Mutations in a minibinder against a CBS domain-containing protein

Target, a CBS domain-containing protein: MNAKEKVIKVNEVMTPEVKTIDGLATVAEAIQSMKEKKYGALIVDRRDEHDEYGFITVQGIARHVIENNLSPERVHVYEVMNKPVLSVRPDMNIRYAIRLLEQIDHGRALVIKDGKAVGIVTMYDMVIHYMDSNA

Starting minibinder: MYLSESEDEGYPAVLRFRVGGKLIYRITDPKDYTEEEIRELAKLFDSKEYEVVLKLDGEVVEEHIFYDIDDAIKMYKLLLKVVEKNN

The predicted pose of the binder on its target:
Amino acid sequence: MNAKEKVIKVNEVMTPEVKTIDGLATVAEAIQSMKEKKYGALIVDRRDEHDEYGFITVQGIARHVIENNLSPERVHVYEVMNKPVLSVRPDMNIRYAIRLLEQIDHGRALVIKDGKAVGIVTMYDMVIHYMDSNA
Amino acid sequence: MYLSESEDEGYPAVLRFRVGGKLIYRITDPKDYTEEEIRELAKLFDSKEYEVVLKLDGEVVEEHIFYDIDDAIKMYKLLLKVVEKNN
């Protein structure tokens, strides 16, 4: 039996794929992408290395476009996205990532290495893959 | 290089203003400034680099440089929720 505290890093449990959409895309294009991939959210790509990634969700689209009777074809993603996105580094101990997600009440964090998005981590990832990681 | 005593101030969330990579000023107590005052500090210093830092249990868990003051303020406010929830 191993009595030592298990130390697991974000990069050991994260989803290493990040799907992005351009901020200049329309909300209609975002909806289509969400339908095709069966995701309720997309990362919005930054315009340059000094910009921040954004996050657009079905809830945000519902609140800011549909509820206001705006045309998804005439609204751009950057107009309704949330920015900045909560980010974590790949080598962060997941105990801190869990605390951040819990206390900020976010469903996910973007994993960033050297200023670039390399993955997404959720509470689900950290719990479900905890026992799969070798410490 | 300027080594800062801010690392010993005990504030877990900090917003730093940098010019040319050099730390010029920092905000530690969120009650010291409003959002608009923070924007005015950025103008006053002509700062283009805004670093948000969070420490938990002596560990730096967030450290991110922003180039837009509004993005930096938004992140700072998010991280303050982590600090404030432990009251």

All structures and outcomes here were computed by a prediction model, not measured, and real binding may differ.

Design 1. The K48F/Y67K variant was predicted to bind far less tightly than the parent sequence (the best design so far, here the starting one). Binder Y67, in a loop, had rested against target H50, while K48, also in a loop, had no lasting contact. The variant could not be placed reliably on the target. Losing the aromatic ring beside H50 was a plausible cause, though K48F may have contributed.

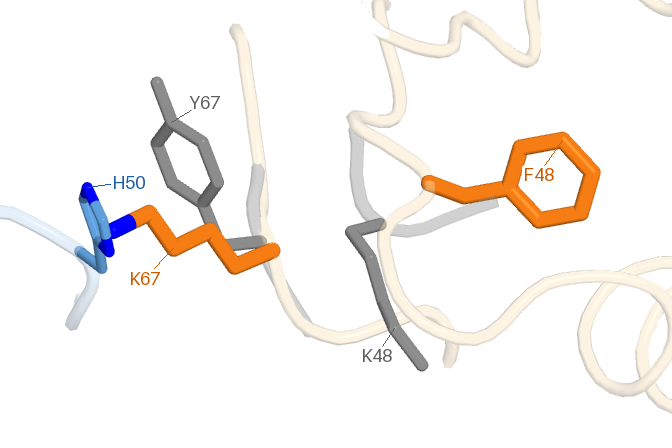
Y67K and K48F laid onto the parent's pose near target H50, with old side chains gray, new ones orange and target residues blue. Dashes in these pictures mark polar contacts in a single prediction; the discussion ignores those that don't recur across predictions.

Design 2. The substitution pair D71K/K74E ranked far below the parent sequence in predicted binding. In the binder's second helix, D71 had touched target E52 and formed a salt bridge with target K83, despite lying near the like-charged D51. Binder K74 had leaned on target P84. No dependable binding pose emerged after the two charge reversals. A lysine at 71 might have suited D51, but it would also have faced the positive K83.

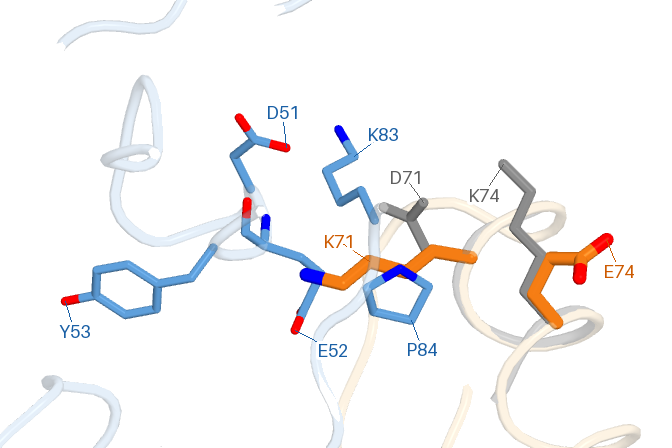
D71K and K74E laid onto the parent's pose, with target D51, E52, Y53, K83 and P84.

Design 3. Introducing D29S/L44E raised predicted binding, and this variant became the parent sequence. Neither binder position, 29 in a loop or 44 in the first helix, engaged the target consistently before or after. The contacts therefore did not explain the gain.

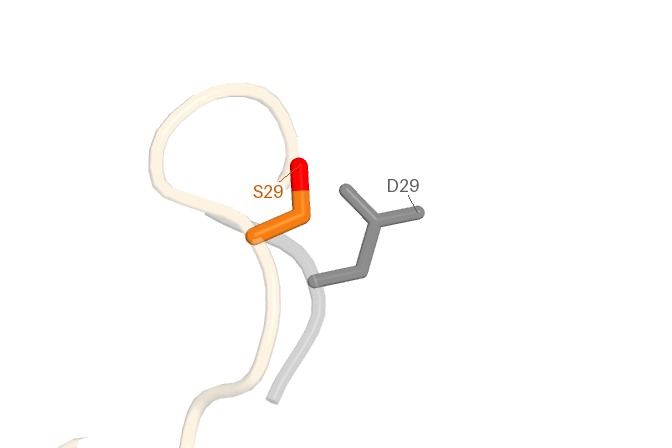
Close-up of D29S, with no target residue near enough to be drawn.

Design 4. In silico, the affinity of V61L/K74D fell sharply relative to the parent sequence. V61, in the binder's fourth strand, had made a backbone hydrogen bond to target R89 and nestled against target M92, Y96 and L100. Binder K74 had lain against target P84. The variant's position on the target was uncertain. Leucine may have fitted the hydrophobic site less well than the compact, strand-favoring valine, but an acidic residue at 74 was also shared with design 2.

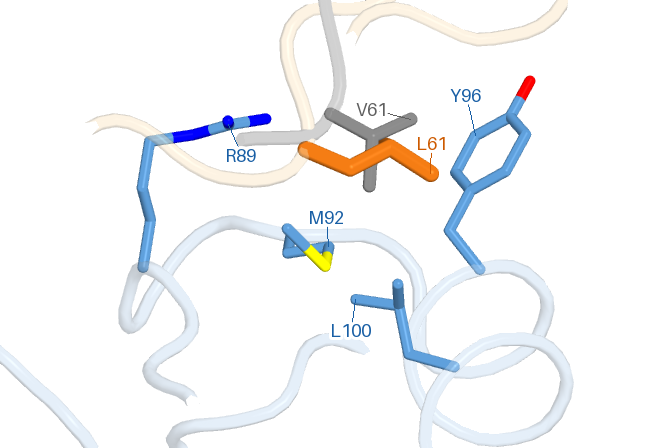
Close-up of V61L with target R89, M92, Y96 and L100.

Design 5. Introduced into the parent sequence, F66W/Y67R produced a large loss in predicted binding. F66, in the binder's fourth strand, had sat against target E52 and P84, and the adjacent Y67 against target H50. No reliable complex was modelled. Tryptophan may have been too bulky, or, as in design 1, a flexible positive side chain may have been a poor substitute for the tyrosine ring.

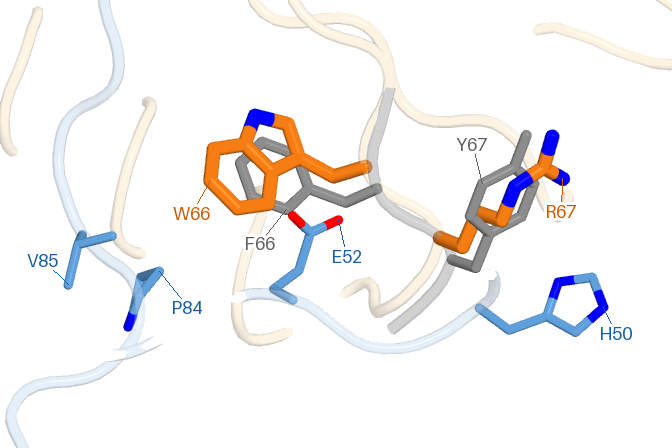
Close-up of F66W and Y67R with target H50, E52, P84 and V85.

Design 6. The L56Q/E62D variant was expected to bind less tightly than the parent sequence. L56, in the binder's third strand, had covered target Y96 and R99, whereas glutamine hydrogen-bonded to target Q103 instead. In the fourth strand, E62 had reached target L100, but the shorter aspartate only grazed target L86, S87 and V88. Binder V60 lost its backbone hydrogen bond to target R89, and binder K85 gained one to the backbone of Q103. The new polar contacts apparently did not make up for what was lost.

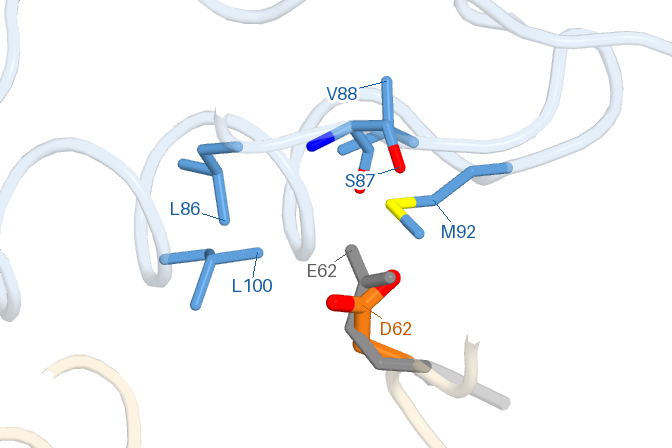
Close-up of E62D with target L86, S87, V88, M92 and L100.

Design 7. The pair D71R/V82W fell far short of the parent sequence in predicted binding. Both sites lay in the binder's second helix, D71 against target E52 and P84 and near D51, and V82 against target L100, Q103 and I104. The model found no convincing placement for the variant. Tryptophan may have crowded the space that valine filled. As in design 2, replacing the negative charge near D51 with a positive one brought no evident benefit, though a second mutation obscured its effect both times.

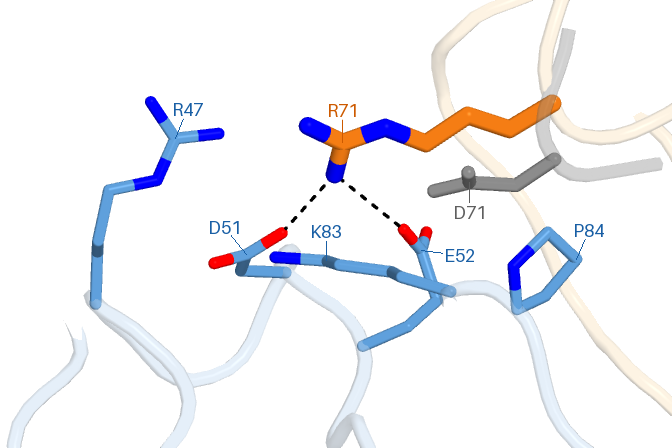
Close-up of D71R with target R47, D51, E52, K83 and P84.

Design 8. Introducing L56I/V82L lowered predicted binding. Binder I56 kept leucine's contacts with target Y96 and R99, but L82 touched only target Q103, where valine had also met L100 and I104. Binder E62 traded its contact with L100 for a hydrogen bond to target S87, L78 came away from I104, and V61 lost its backbone hydrogen bond to target R89. Together with design 7, this suggested that larger side chains at 82 disturbed the fit, although L56I could not be excluded.

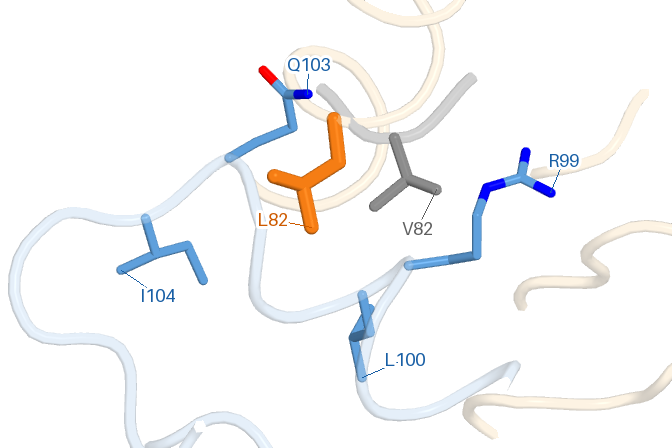
Close-up of V82L with target R99, L100, Q103 and I104.

Design 9. The computed affinity of E37K/E62Y improved over the parent sequence, and both mutations were carried forward. Binder position 37, in the first helix, had no persistent target contact with either side chain. At 62, glutamate had touched target L100, while tyrosine lay against target L86. Binder K85 gained a hydrogen bond to the backbone of target Q103, and V61 lost both its backbone bond to target R89 and its contact with M92. An aromatic ring probably suited this leucine-lined surface better than a carboxylate, but E37K may have shared in the gain.

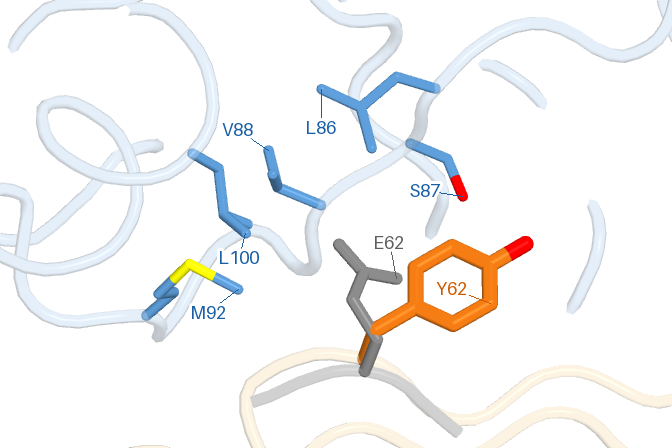
Close-up of E62Y with target L86, S87, V88, M92 and L100.

Design 10. Added to the parent sequence, D32N/E59K produced no net change in predicted binding and was not kept. Binder loop position 32 stayed out of the interface. At 59, in the fourth strand, lysine rested on target Y96 as glutamate had. The contact may have relied on the aliphatic stem common to both side chains more than on charge.

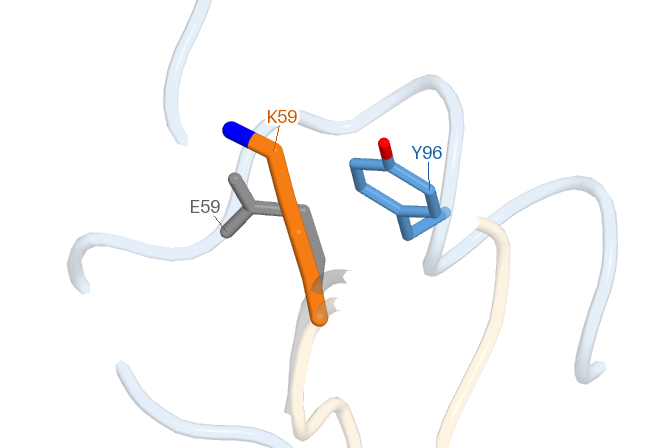
Close-up of E59K with target Y96.

Design 11. The Y62T/N86R variant was predicted to bind more weakly than the parent sequence. Binder T62 hydrogen-bonded to the backbone of target S87 but gave up tyrosine's contact with L86. In the second helix, N86 had hydrogen-bonded to target Q103, which arginine merely brushed. Binder V61 regained target M92, while the D71 salt bridge to target K83 and the K74 hydrogen bond to its backbone disappeared. As in design 6, a short polar residue at 62 may have left hydrophobic surface uncovered, though N86R offered an equally plausible explanation.

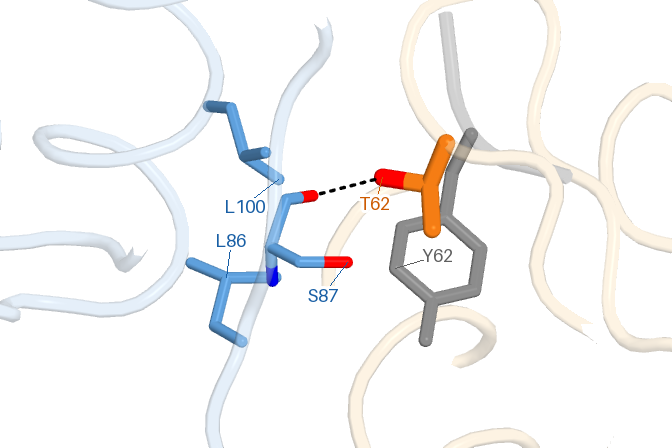
Close-up of Y62T with target L86, S87 and L100.

Design 12. The pair E59K/I69L matched the parent sequence in predicted binding, and the parent was retained. Binder K59 again preserved the contact with target Y96, and position 69, in the second helix, did not settle against the target in either form. Binder K74 lost its hydrogen bond to the backbone of target K83 and M75 lost touch with target L86, at no apparent cost.

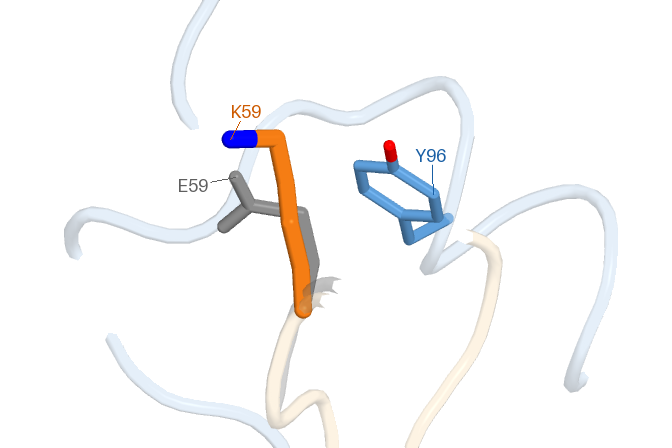
E59K shown beside target Y96.

Design 13. Introducing Y2F/D68N left predicted binding about the same, and neither mutation was adopted. Both binder loop positions lacked regular target contacts before and after. The links from binder D71 and K74 to target K83 dropped out, as did that from M75 to target L86, suggesting that these were dispensable.

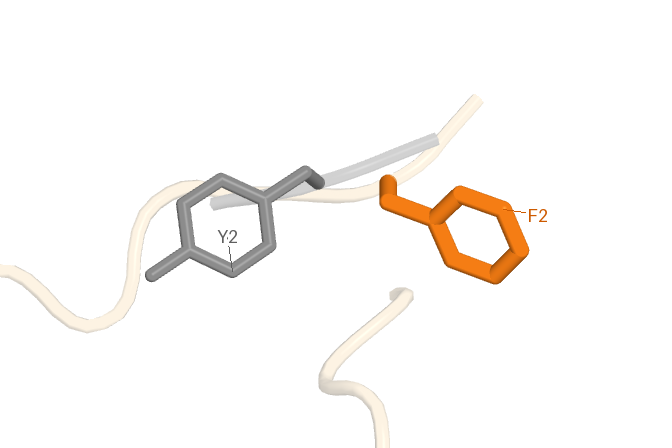
Close-up of Y2F, with no target residue within drawing range.

Design 14. In silico, the affinity of R16Q/K31E rose above that of the parent sequence, which it replaced. Binder positions 16, in the first strand, and 31, in a loop, had no sustained target contact in either design. Along the second helix, L78 gained a contact with target H106 and K81 with target I104, while D71 and K74 lost their bonds to target K83. The mutations made the binder more negative and may have acted indirectly, but the contacts did not show how.

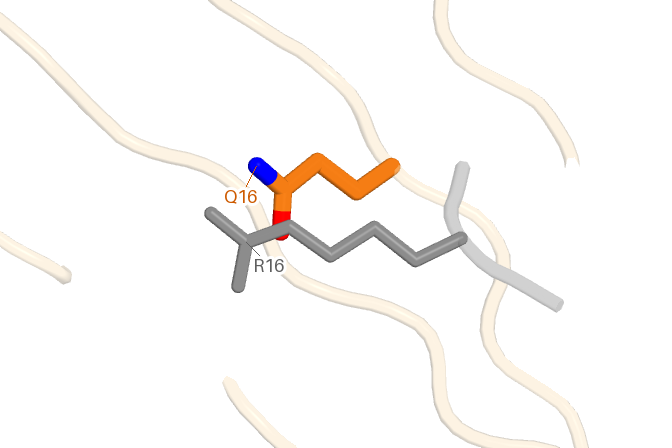
R16Q with the old binder laid onto the new pose and no target residue near enough to be drawn.

Design 15. Placed in the parent sequence, Y2F/L23I made no appreciable difference to predicted binding and was set aside. Both were conservative changes, in a binder loop and the second strand respectively, at positions that held no stable target contact before or after.

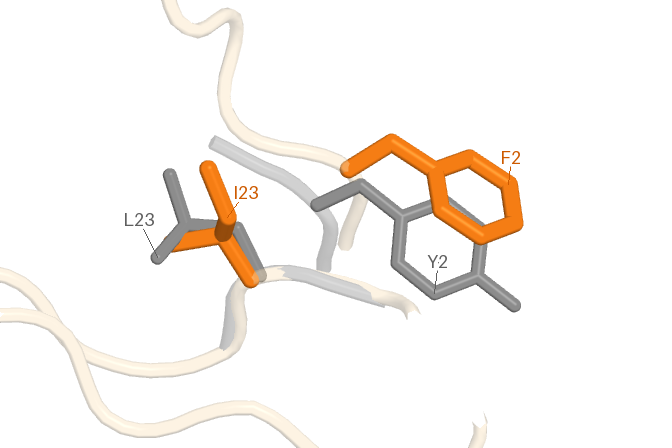
Close-up of Y2F and L23I, with no target residue within drawing range.

Design 16. The F45V/E59K variant was expected to bind about as well as the parent sequence, which stayed in place. Binder loop position 45 remained outside the interface. In this parent, E59 formed a salt bridge with target R89 as well as touching Y96. Lysine kept only the Y96 contact, so the salt bridge appeared to add little.

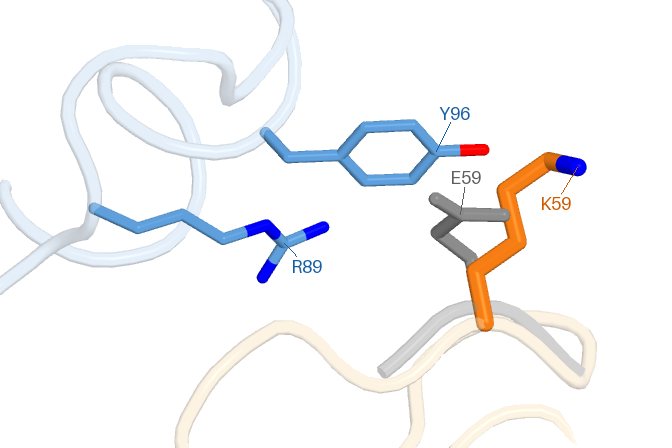
Close-up of E59K with target R89 and Y96.

The best design overall was design 14, which carried R16Q/D29S/K31E/E37K/L44E/E62Y. It had a confidently modelled interface and was predicted to bind far better than the starting minibinder. Of its mutations, only E62Y lay in direct contact with the target.

Final sequence: MYLSESEDEGYPAVLQFRVGGKLIYRITSPEDYTEEKIRELAKEFDSKEYEVVLKLDGEVVYEHIFYDIDDAIKMYKLLLKVVEKNN

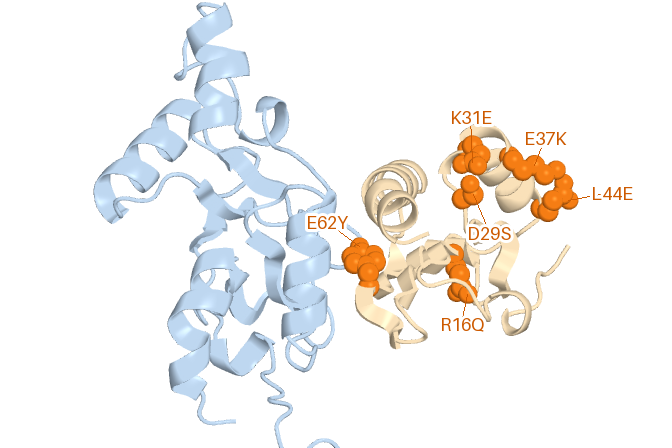
The whole final complex, with the target pale blue, the binder pale orange and side chains that differ from the start as orange spheres.

For this target, the predictions favored an interface carried mainly by the binder's fourth strand and second helix. Because mutations always came in pairs, the preferences at single positions remained inferences.

On the strand side, the favored arrangement had leucine at 56 against target Y96 and R99, an acidic D57 paired with R99, and the V60 backbone bonded to target R89. It also had a compact valine at 61 against target Y96 and L100, and aromatic rings at 62, 66 and 67, meeting target L86/S87, E52/P84 and H50 respectively. Binder H64 hydrogen-bonded to E52. Position 59 accepted either glutamate or lysine against Y96.

Along the helix, the predictions favored keeping D71, K74 and M75 around target P84, leucine at 78 against target I104 and H106, and a small valine at 82 and hydrogen-bonding asparagine at 86 beside target Q103.

The changes to avoid, judging by the designs predicted to bind worse, were charge reversals at 71 or 74, positive residues at 67 or 86, larger side chains at 61, 66 or 82, short polar ones at 62, and replacement of L56. Extra hydrogen bonds did not appear to compensate for lost hydrophobic contact. Positions away from the interface also mattered to the predictions, for reasons the contacts did not reveal.